Minibinder design against a Phyllobacteriaceae sigma-70 family RNA polymerase sigma factor

Target sequence: MADYSLSSKIDTLIRLQAHLAVAGLTSQNQKILFLGRVGLNTAEIADILGTTVNTVSVALSNARKDGSLKRSTAKSGRGKGEKDGKE

Starting binder: SEEEEEELEEEAAKIVEEEFEEVEGFSEEDEKIFKKNAKRALRLAKRNGISKEDFKELIKITIRIVAEQSEVQGISAVDAINKNFEVILAALQ

Here is the predicted structure of the unmutated complex.
Amino acid sequence: MADYSLSSKIDTLIRLQAHLAVAGLTSQNQKILFLGRVGLNTAEIADILGTTVNTVSVALSNARKDGSLKRSTAKSGRGKGEKDGKE
Amino acid sequence: SEEEEEELEEEAAKIVEEEFEEVEGFSEEDEKIFKKNAKRALRLAKRNGISKEDFKELIKITIRIVAEQSEVQGISAVDAINKNFEVILAALQ
């Protein structure tokens, strides 16, 4: 991030947008997954949600393992899953 | 002034088009509405001294938020676009 001073206005706006976007979600895990799918990194997510990087990292890791981090909501994940990823 | 408005519209449209290539699930109507809002936001961003690169990042994140809201929360794309830009425009006033 080369232009930190100029980026601070946009960083603040993105934090506000992200916070408002997840306000309707009921669990911290759902908020973490939402923001991860949006493309925010673990530090950004932790700062927005007021939690730790470790908490965010664990949640994203678990979501990767069970396939819930995928952007596509159609269960058309080309991946796999425990055997059901071919749908 | 008219030339300035056309240049602004064209610049905003190009930025939106570039970022929309990365996402799926939006109609031509959705993209048109997004471009209209992006033009208004770009005008304010320039007034605030926000660089083109930073504006592109803002647009990139906004598109992704809208897409995720539409897919996960059941909010129509149009409503998600309008809601997010309401926040952006208010913040840039």

The site is a largely helical surface where the target's hydrophobic Ile10, Leu13, Ile14, Phe34 and Val38 lie alongside polar Gln17 and positive Arg37. The starting binder, the first lead, covers it mainly with helices 3 and 4. All structures and reported effects come from computational prediction, not measurement. Replacements are in the binder, and the residues they contact belong to the target.

Candidate 1 is N48R+L58G+I65V. Asn48 in helix 2 grazes Lys9; in helix 3, Leu58 meets Leu13, and Ile65 lies against Gln17, Phe34 and Val38. Modelled with the target, this variant is seemingly a far weaker binder than the current lead. No reliable pose emerges. Trimming two hydrophobic side chains may hollow out the interface.

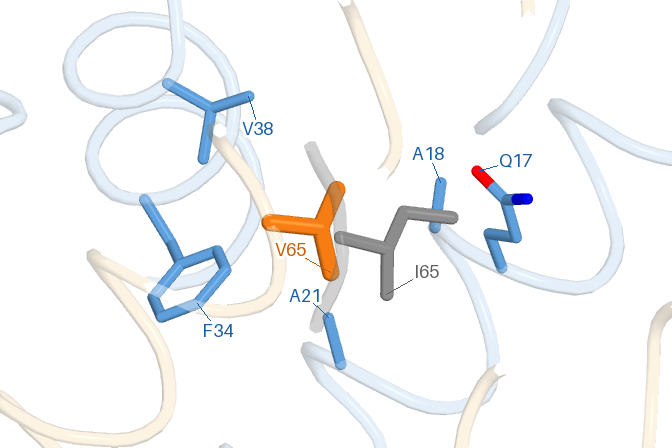
I65V near target Gln17, Phe34 and Val38, with the old side chain gray, the new one orange and target residues blue. The close-ups each come from a single predicted structure, whose polar contacts are dashed; only those that persist from model to model count as bonds in the text.

Candidate 2 is D54L+T62G+N84M. Asp54 in helix 3 touches Ile10, while Thr62 (helix 3) and Asn84 (helix 4) both hydrogen-bond to Gln17. The prediction is that it binds less strongly than the current lead. Leu54 adds Ser7 and Met84 keeps a backbone hydrogen bond to Gln17, but Gly62 loses contact. Gln17 probably prefers its two polar side-chain partners.

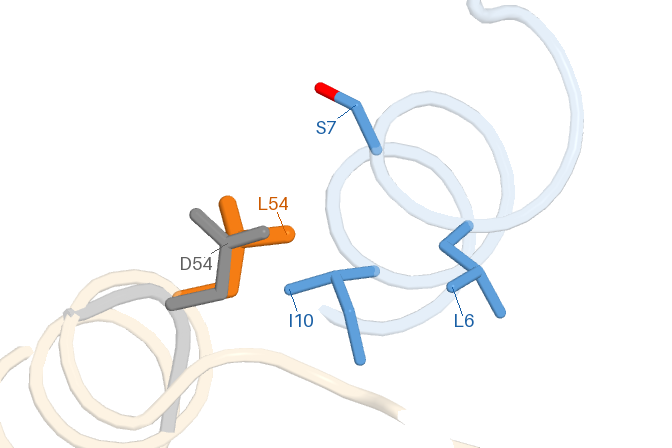
D54L near target Ser7 and Ile10, with the old binder overlaid on the new pose.

Candidate 3 is I61E+E68Q+Q73V, all in helix 3. Ile61 contacts Ile14 and Val38, Glu68 touches Phe34 and salt-bridges Arg37, and Gln73 touches Leu25 and hydrogen-bonds to the Ala21 backbone. With these replacements, predicted binding falls sharply. The complex cannot be modelled confidently. Putting a charge on a hydrophobic patch while removing two polar links is a plausible cause.

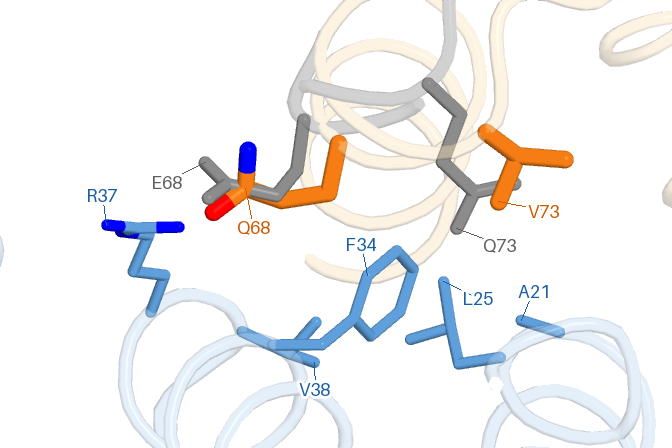
E68Q and Q73V near target Ala21, Leu25, Phe34 and Arg37.

Candidate 4 is I61V+E71D+V87W. Ile61 spans Ile14 and Val38, Glu71 in helix 3 skims target Arg71 and Thr73, and Val87 in helix 4 meets Leu16 and Leu20. The modelled variant is a weaker binder. Asp71 hydrogen-bonds to target Ser72, but Val61 loses Val38, Trp87 loses Leu16, and binder Arg64 loses its hydrogen bond to the Val38 backbone. Poorer hydrophobic fit may be responsible.

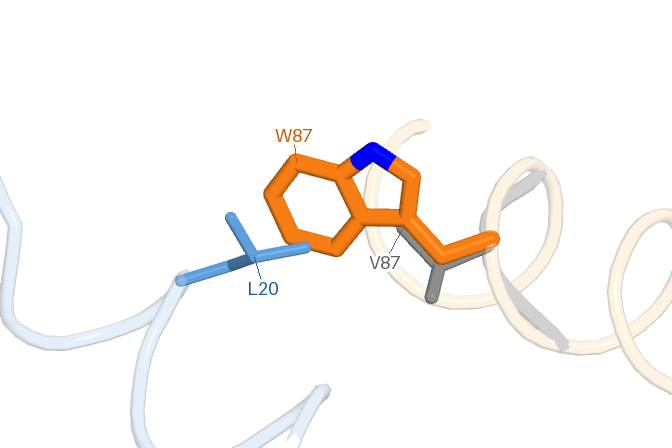
V87W beside target Leu20, with the old binder overlaid on the new pose.

Candidate 5 is L58E+A67E+Q69V, all in helix 3. Leu58 rests on Leu13, Ala67 has no steady partner, and Gln69 rests on Phe34. It is predicted to bind about as strongly as the current lead, which is retained. Glu58 reaches Ile10 and Leu13 and hydrogen-bonds to Gln17, Val69 adds Ala21, and Glu67 remains free. Losses elsewhere, including binder Asn84's bond to Gln17, may cancel these gains.

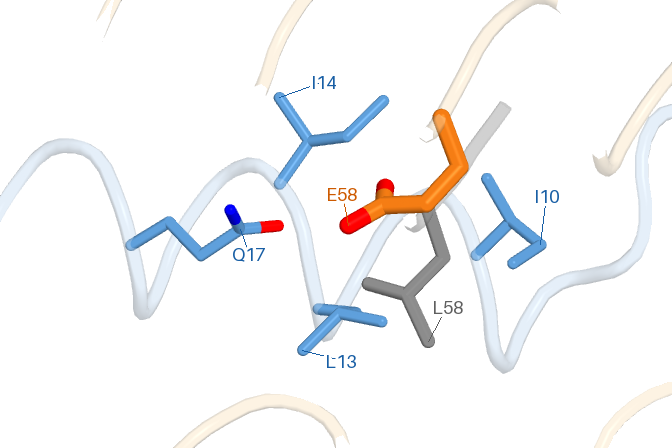
L58E among target Ile10, Leu13 and Gln17.

Candidate 6 is D54E+E57R+A91G. In helix 3, Asp54 touches Ile10 and Glu57 brushes Ile14; Ala91 in helix 4 meets Leu13. With these replacements, predicted binding rises, and this becomes the current lead. Arg57 lies against Ile14 and salt-bridges Glu44, Glu54 shifts to Ser7, and Gly91 makes only faint contact. Reversing the charge near an acidic target residue is the likeliest benefit, though it is not tested alone.

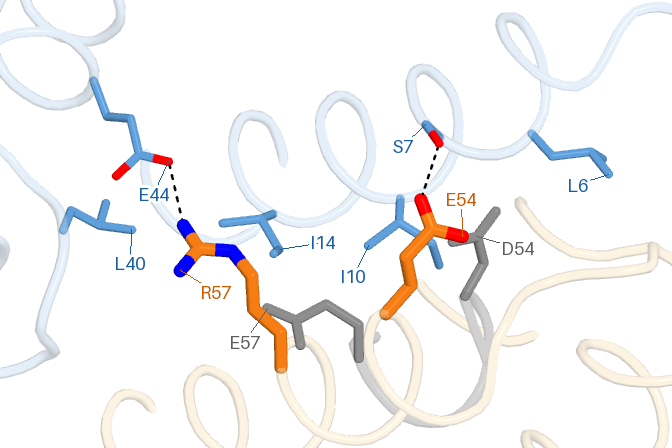
D54E and E57R near target Ser7, Ile14 and Glu44.

Candidate 7 is E22R+L58V+E68M. Glu22 in helix 1 shares a backbone hydrogen bond with Lys75, Leu58 now touches Ile10, and Glu68 lies against Phe34 and Arg37. In the model, it is a weaker binder than the current lead. Val58 and Met68 keep their predecessors' contacts, but Arg22 loses Lys75, and binder Glu24 loses Thr73 and Lys75. Added positive charge may suit this basic region poorly.

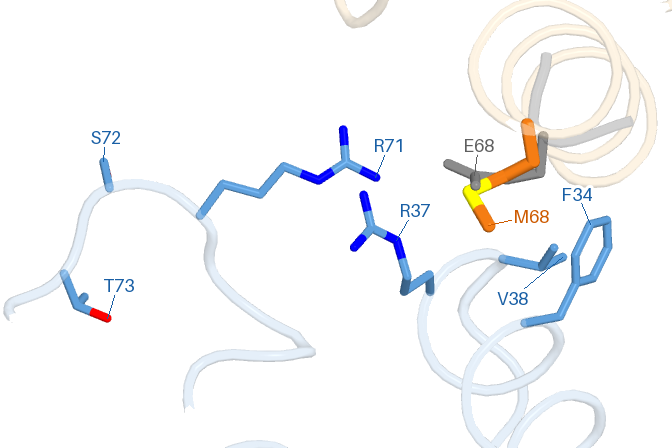
E68M near target Phe34 and Arg37.

Candidate 8 is E22Q+L58Y+E71H. Glu22 bonds to the Lys75 backbone, Leu58 meets Ile10, and Glu71 touches target Ser72 and Thr73. The variant is expected to bind less strongly. Gln22 keeps its bond, His71 loses Ser72, and Tyr58 spreads over Ile10, Leu13 and Ile14. The ring may displace its neighbours, since binder Arg57 loses Ile14, Ile61 loses Val38, and Arg64 loses its hydrogen bond.

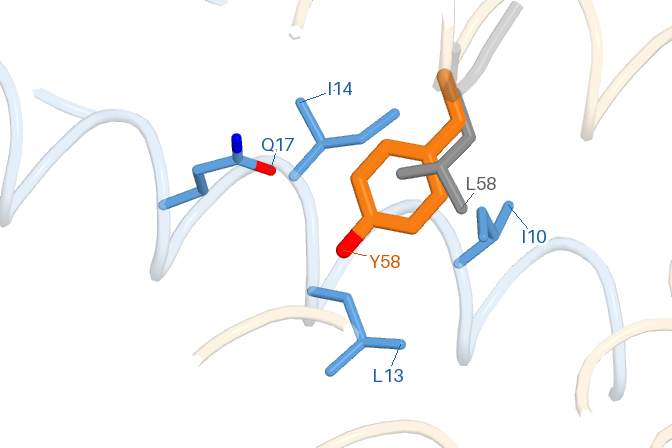
L58Y among target Ile10, Leu13 and Ile14.

Candidate 9 is E22D+E54A+E68D. Glu22 pairs with the Lys75 backbone, Glu54 touches Ser7, and Glu68 meets Phe34 and Arg37. With all three shortened, computed binding drops steeply. Asp68 salt-bridges Arg37 and Ala54 touches Ile10, but Asp22 disengages, and binder Glu24 and Arg64 lose hydrogen bonds to the target backbone. Keeping the charge may not compensate for lost reach.

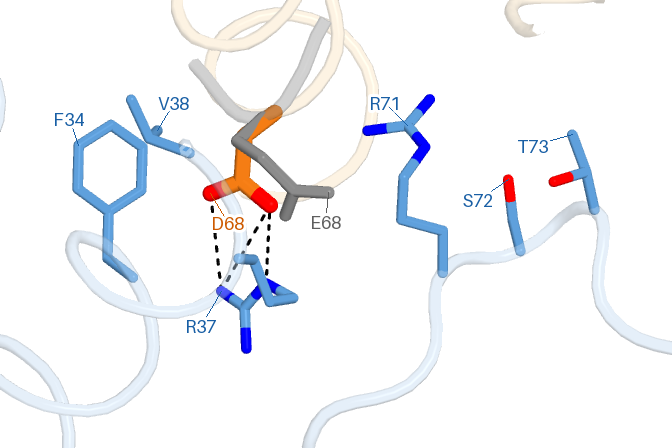
E68D near target Phe34 and Arg37.

Candidate 10 is E24Q+Q69M+Q73K. Glu24, in a loop, touches Lys75 and bonds to the backbone of target Thr73; Gln69 meets Ala21 and Phe34; Gln73 bonds to the Ala21 backbone. This variant is modelled as a stronger binder and becomes the current lead. Gln24 keeps only Lys75, Met69 keeps both contacts, and Lys73 hydrogen-bonds to the backbones of Leu20, Ala21 and Ala23. Lysine probably suits the exposed carbonyls at this helix end. Binder Glu68 also regains its Arg37 salt bridge, and Val72 reaches Phe34.

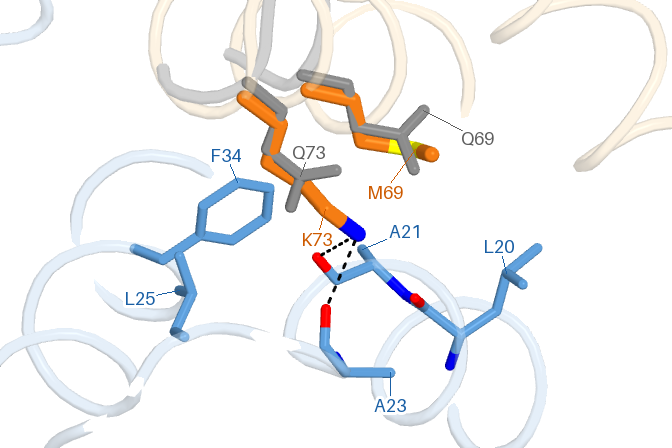
Q73K and Q69M near target Leu20, Ala21, Ala23 and Phe34.

Candidate 11 is E68D+I88D+L92R. Glu68 salt-bridges Arg37 and touches Phe34 and Val38; in helix 4, Ile88 meets Gln17 and Leu92 meets Leu13. It is predicted to bind far less strongly than the current lead. No dependable pose is found. Two new charges on the hydrophobic face of helix 4 may disrupt the interface or the binder's fold.

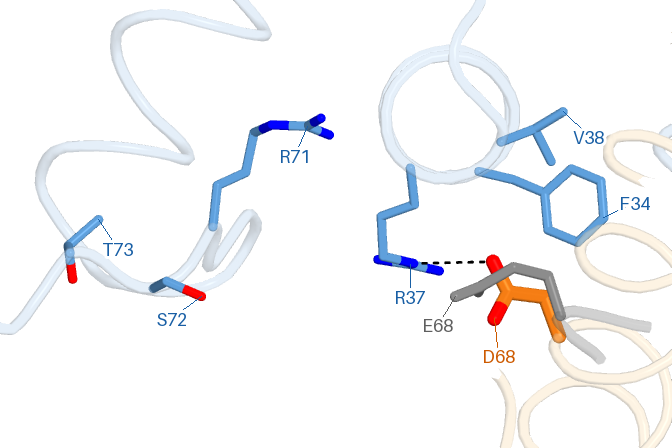
E68D near target Phe34, Arg37 and Val38.

Candidate 12 is N48Y+R57Y+I65R. Asn48 now hydrogen-bonds to Lys9, Arg57 salt-bridges both Asp11 and Glu44, and Ile65 sits against Gln17 and Val38. With these replacements, predicted binding falls heavily. The placement of the binder is uncertain. Removing the salt bridges and forcing arginine into the middle of the interface could each be costly.

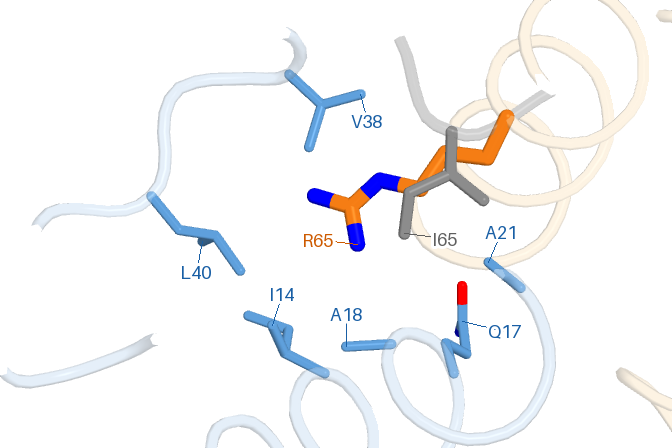
I65R near target Gln17 and Val38.

Candidate 13 is M69W+K73Y+I88L. Met69 covers Ala21 and Phe34, Lys73 holds the backbone at Leu20, Ala21 and Ala23, and Ile88 touches Gln17. The modelled variant is a much weaker binder. Leu88 adds Leu13 and Tyr73 bonds to the Ala21 and Gly24 backbones, but Trp69 makes only glancing contact. Rigid rings may fit here less well than flexible chains.

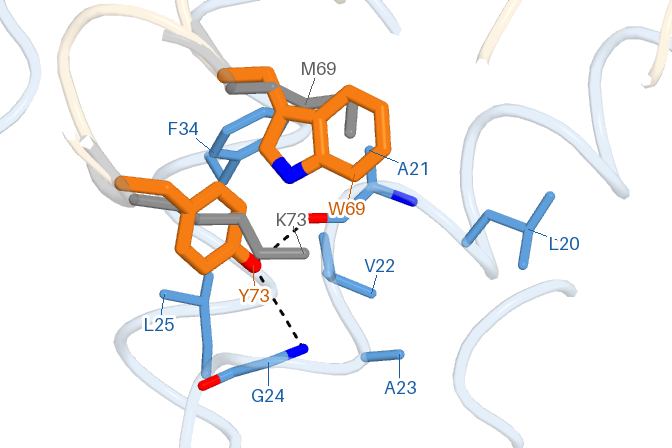
K73Y and M69W near target Ala21, Gly24 and Phe34.

Candidate 14 is E68Y+K73M+N84Y. Glu68 pairs with Arg37, Lys73 with the backbone around Ala21, and Asn84 with Gln17. It is expected to bind much less strongly. Tyr68 and Tyr84 pack broadly and hydrogen-bond to the Arg37 and Ala21 backbones respectively, while Met73 merely touches Leu25. These contacts apparently cannot substitute for the original polar links.

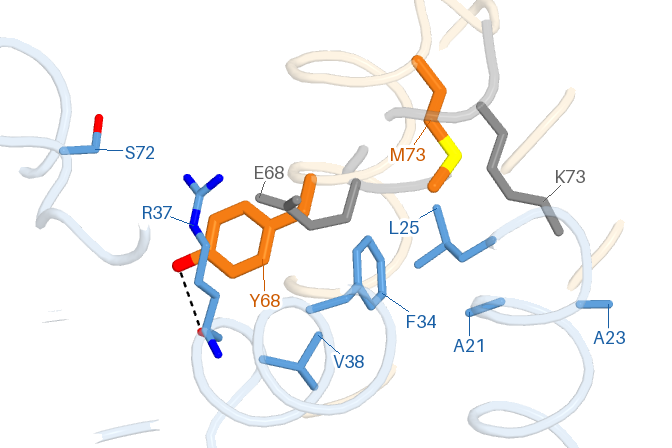
E68Y and K73M near target Ala21, Leu25, Phe34 and Arg37.

Candidate 15 is E21A+Q24D+V87I. Glu21 in helix 1 has no steady partner, Gln24 touches Lys75, and Val87 meets Leu16 and Gln17. With these replacements, predicted binding stays level, and the current lead stands. Ala21 of the binder remains free, Asp24 bonds to the backbone of target Thr73, and Ile87 adds Leu20. These peripheral positions seem to tolerate modest changes.

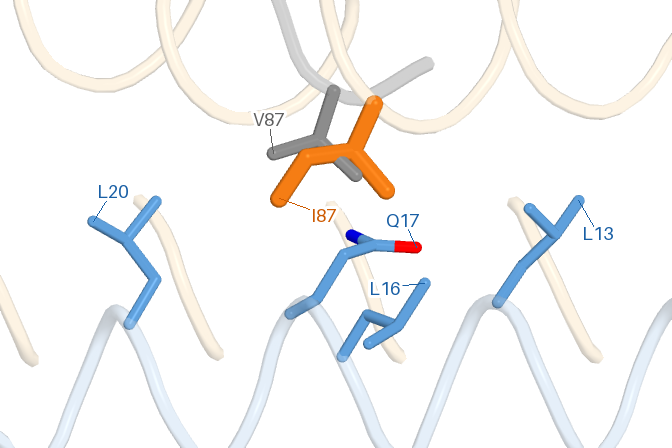
V87I near target Leu16, Gln17 and Leu20.

Candidate 16 is E22D+I61L+N84F. Glu22 now lacks steady contact, Ile61 spans Ile14 and Val38, and Asn84 hydrogen-bonds to Gln17. Modelled in complex, it is a weaker binder. Asp22 bonds to the Lys75 backbone, Leu61 adds Leu40, and Phe84 covers Gln17, Leu20 and Ala21. However, the Gln17 hydrogen bond disappears and binder Lys73 loses its bonds to Leu20 and Ala23, which may outweigh the extra packing.

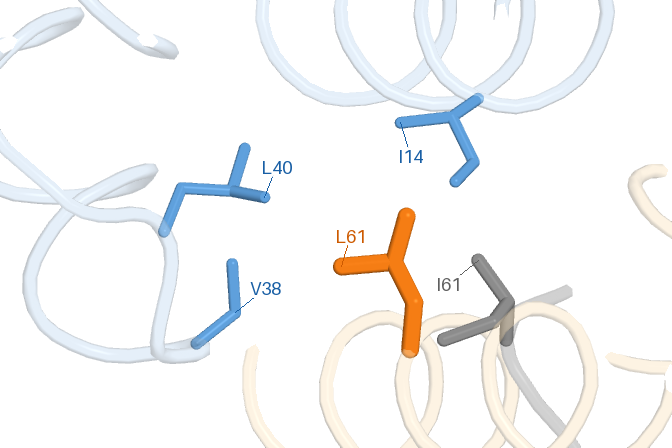
I61L among target Ile14, Val38 and Leu40.

The best design is candidate 10, carrying D54E+E57R+A91G and E24Q+Q69M+Q73K. It has a confidently modelled interface and is predicted to bind far more strongly than the start.

Final binder: SEEEEEELEEEAAKIVEEEFEEVQGFSEEDEKIFKKNAKRALRLAKRNGISKEEFKRLIKITIRIVAEMSEVKGISAVDAINKNFEVILAGLQ

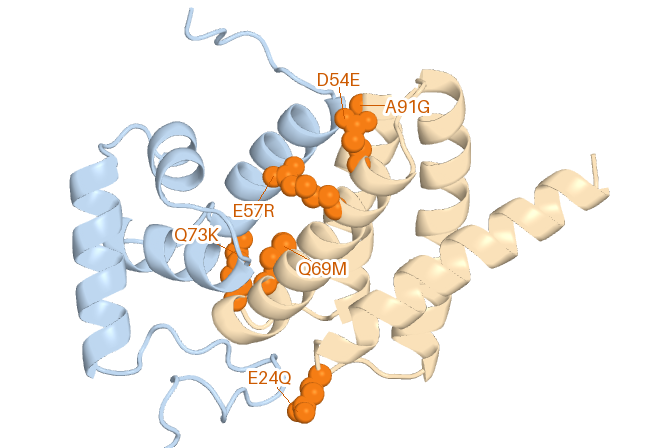
The final complex, with the target pale blue, the binder pale orange and side chains that differ from the start as orange spheres.

Because replacements are always grouped, preferences at single positions are inferences. The predictions favor an aliphatic centre on helix 3: isoleucines at 61 and 65 against target Ile14, Gln17 and Val38, with Leu58 over Ile10 and Leu13, although glutamate appears tolerable at 58. Binder Met69 and Val72 cover Phe34, and Val87, Ile88 and Leu92 supply a hydrophobic face on helix 4.

Around that centre, they favor well-matched polar side chains: Arg57 for target Asp11 and Glu44, a full-length Glu68 for Arg37, Lys73 for the backbone around Ala21, Arg64 for the Val38 backbone, and Thr62 and Asn84 for Gln17. They disfavor shrinking the central isoleucines, adding charge at 61, 65, 88 or 92, introducing bulky aromatics, and trading these polar links for more packing.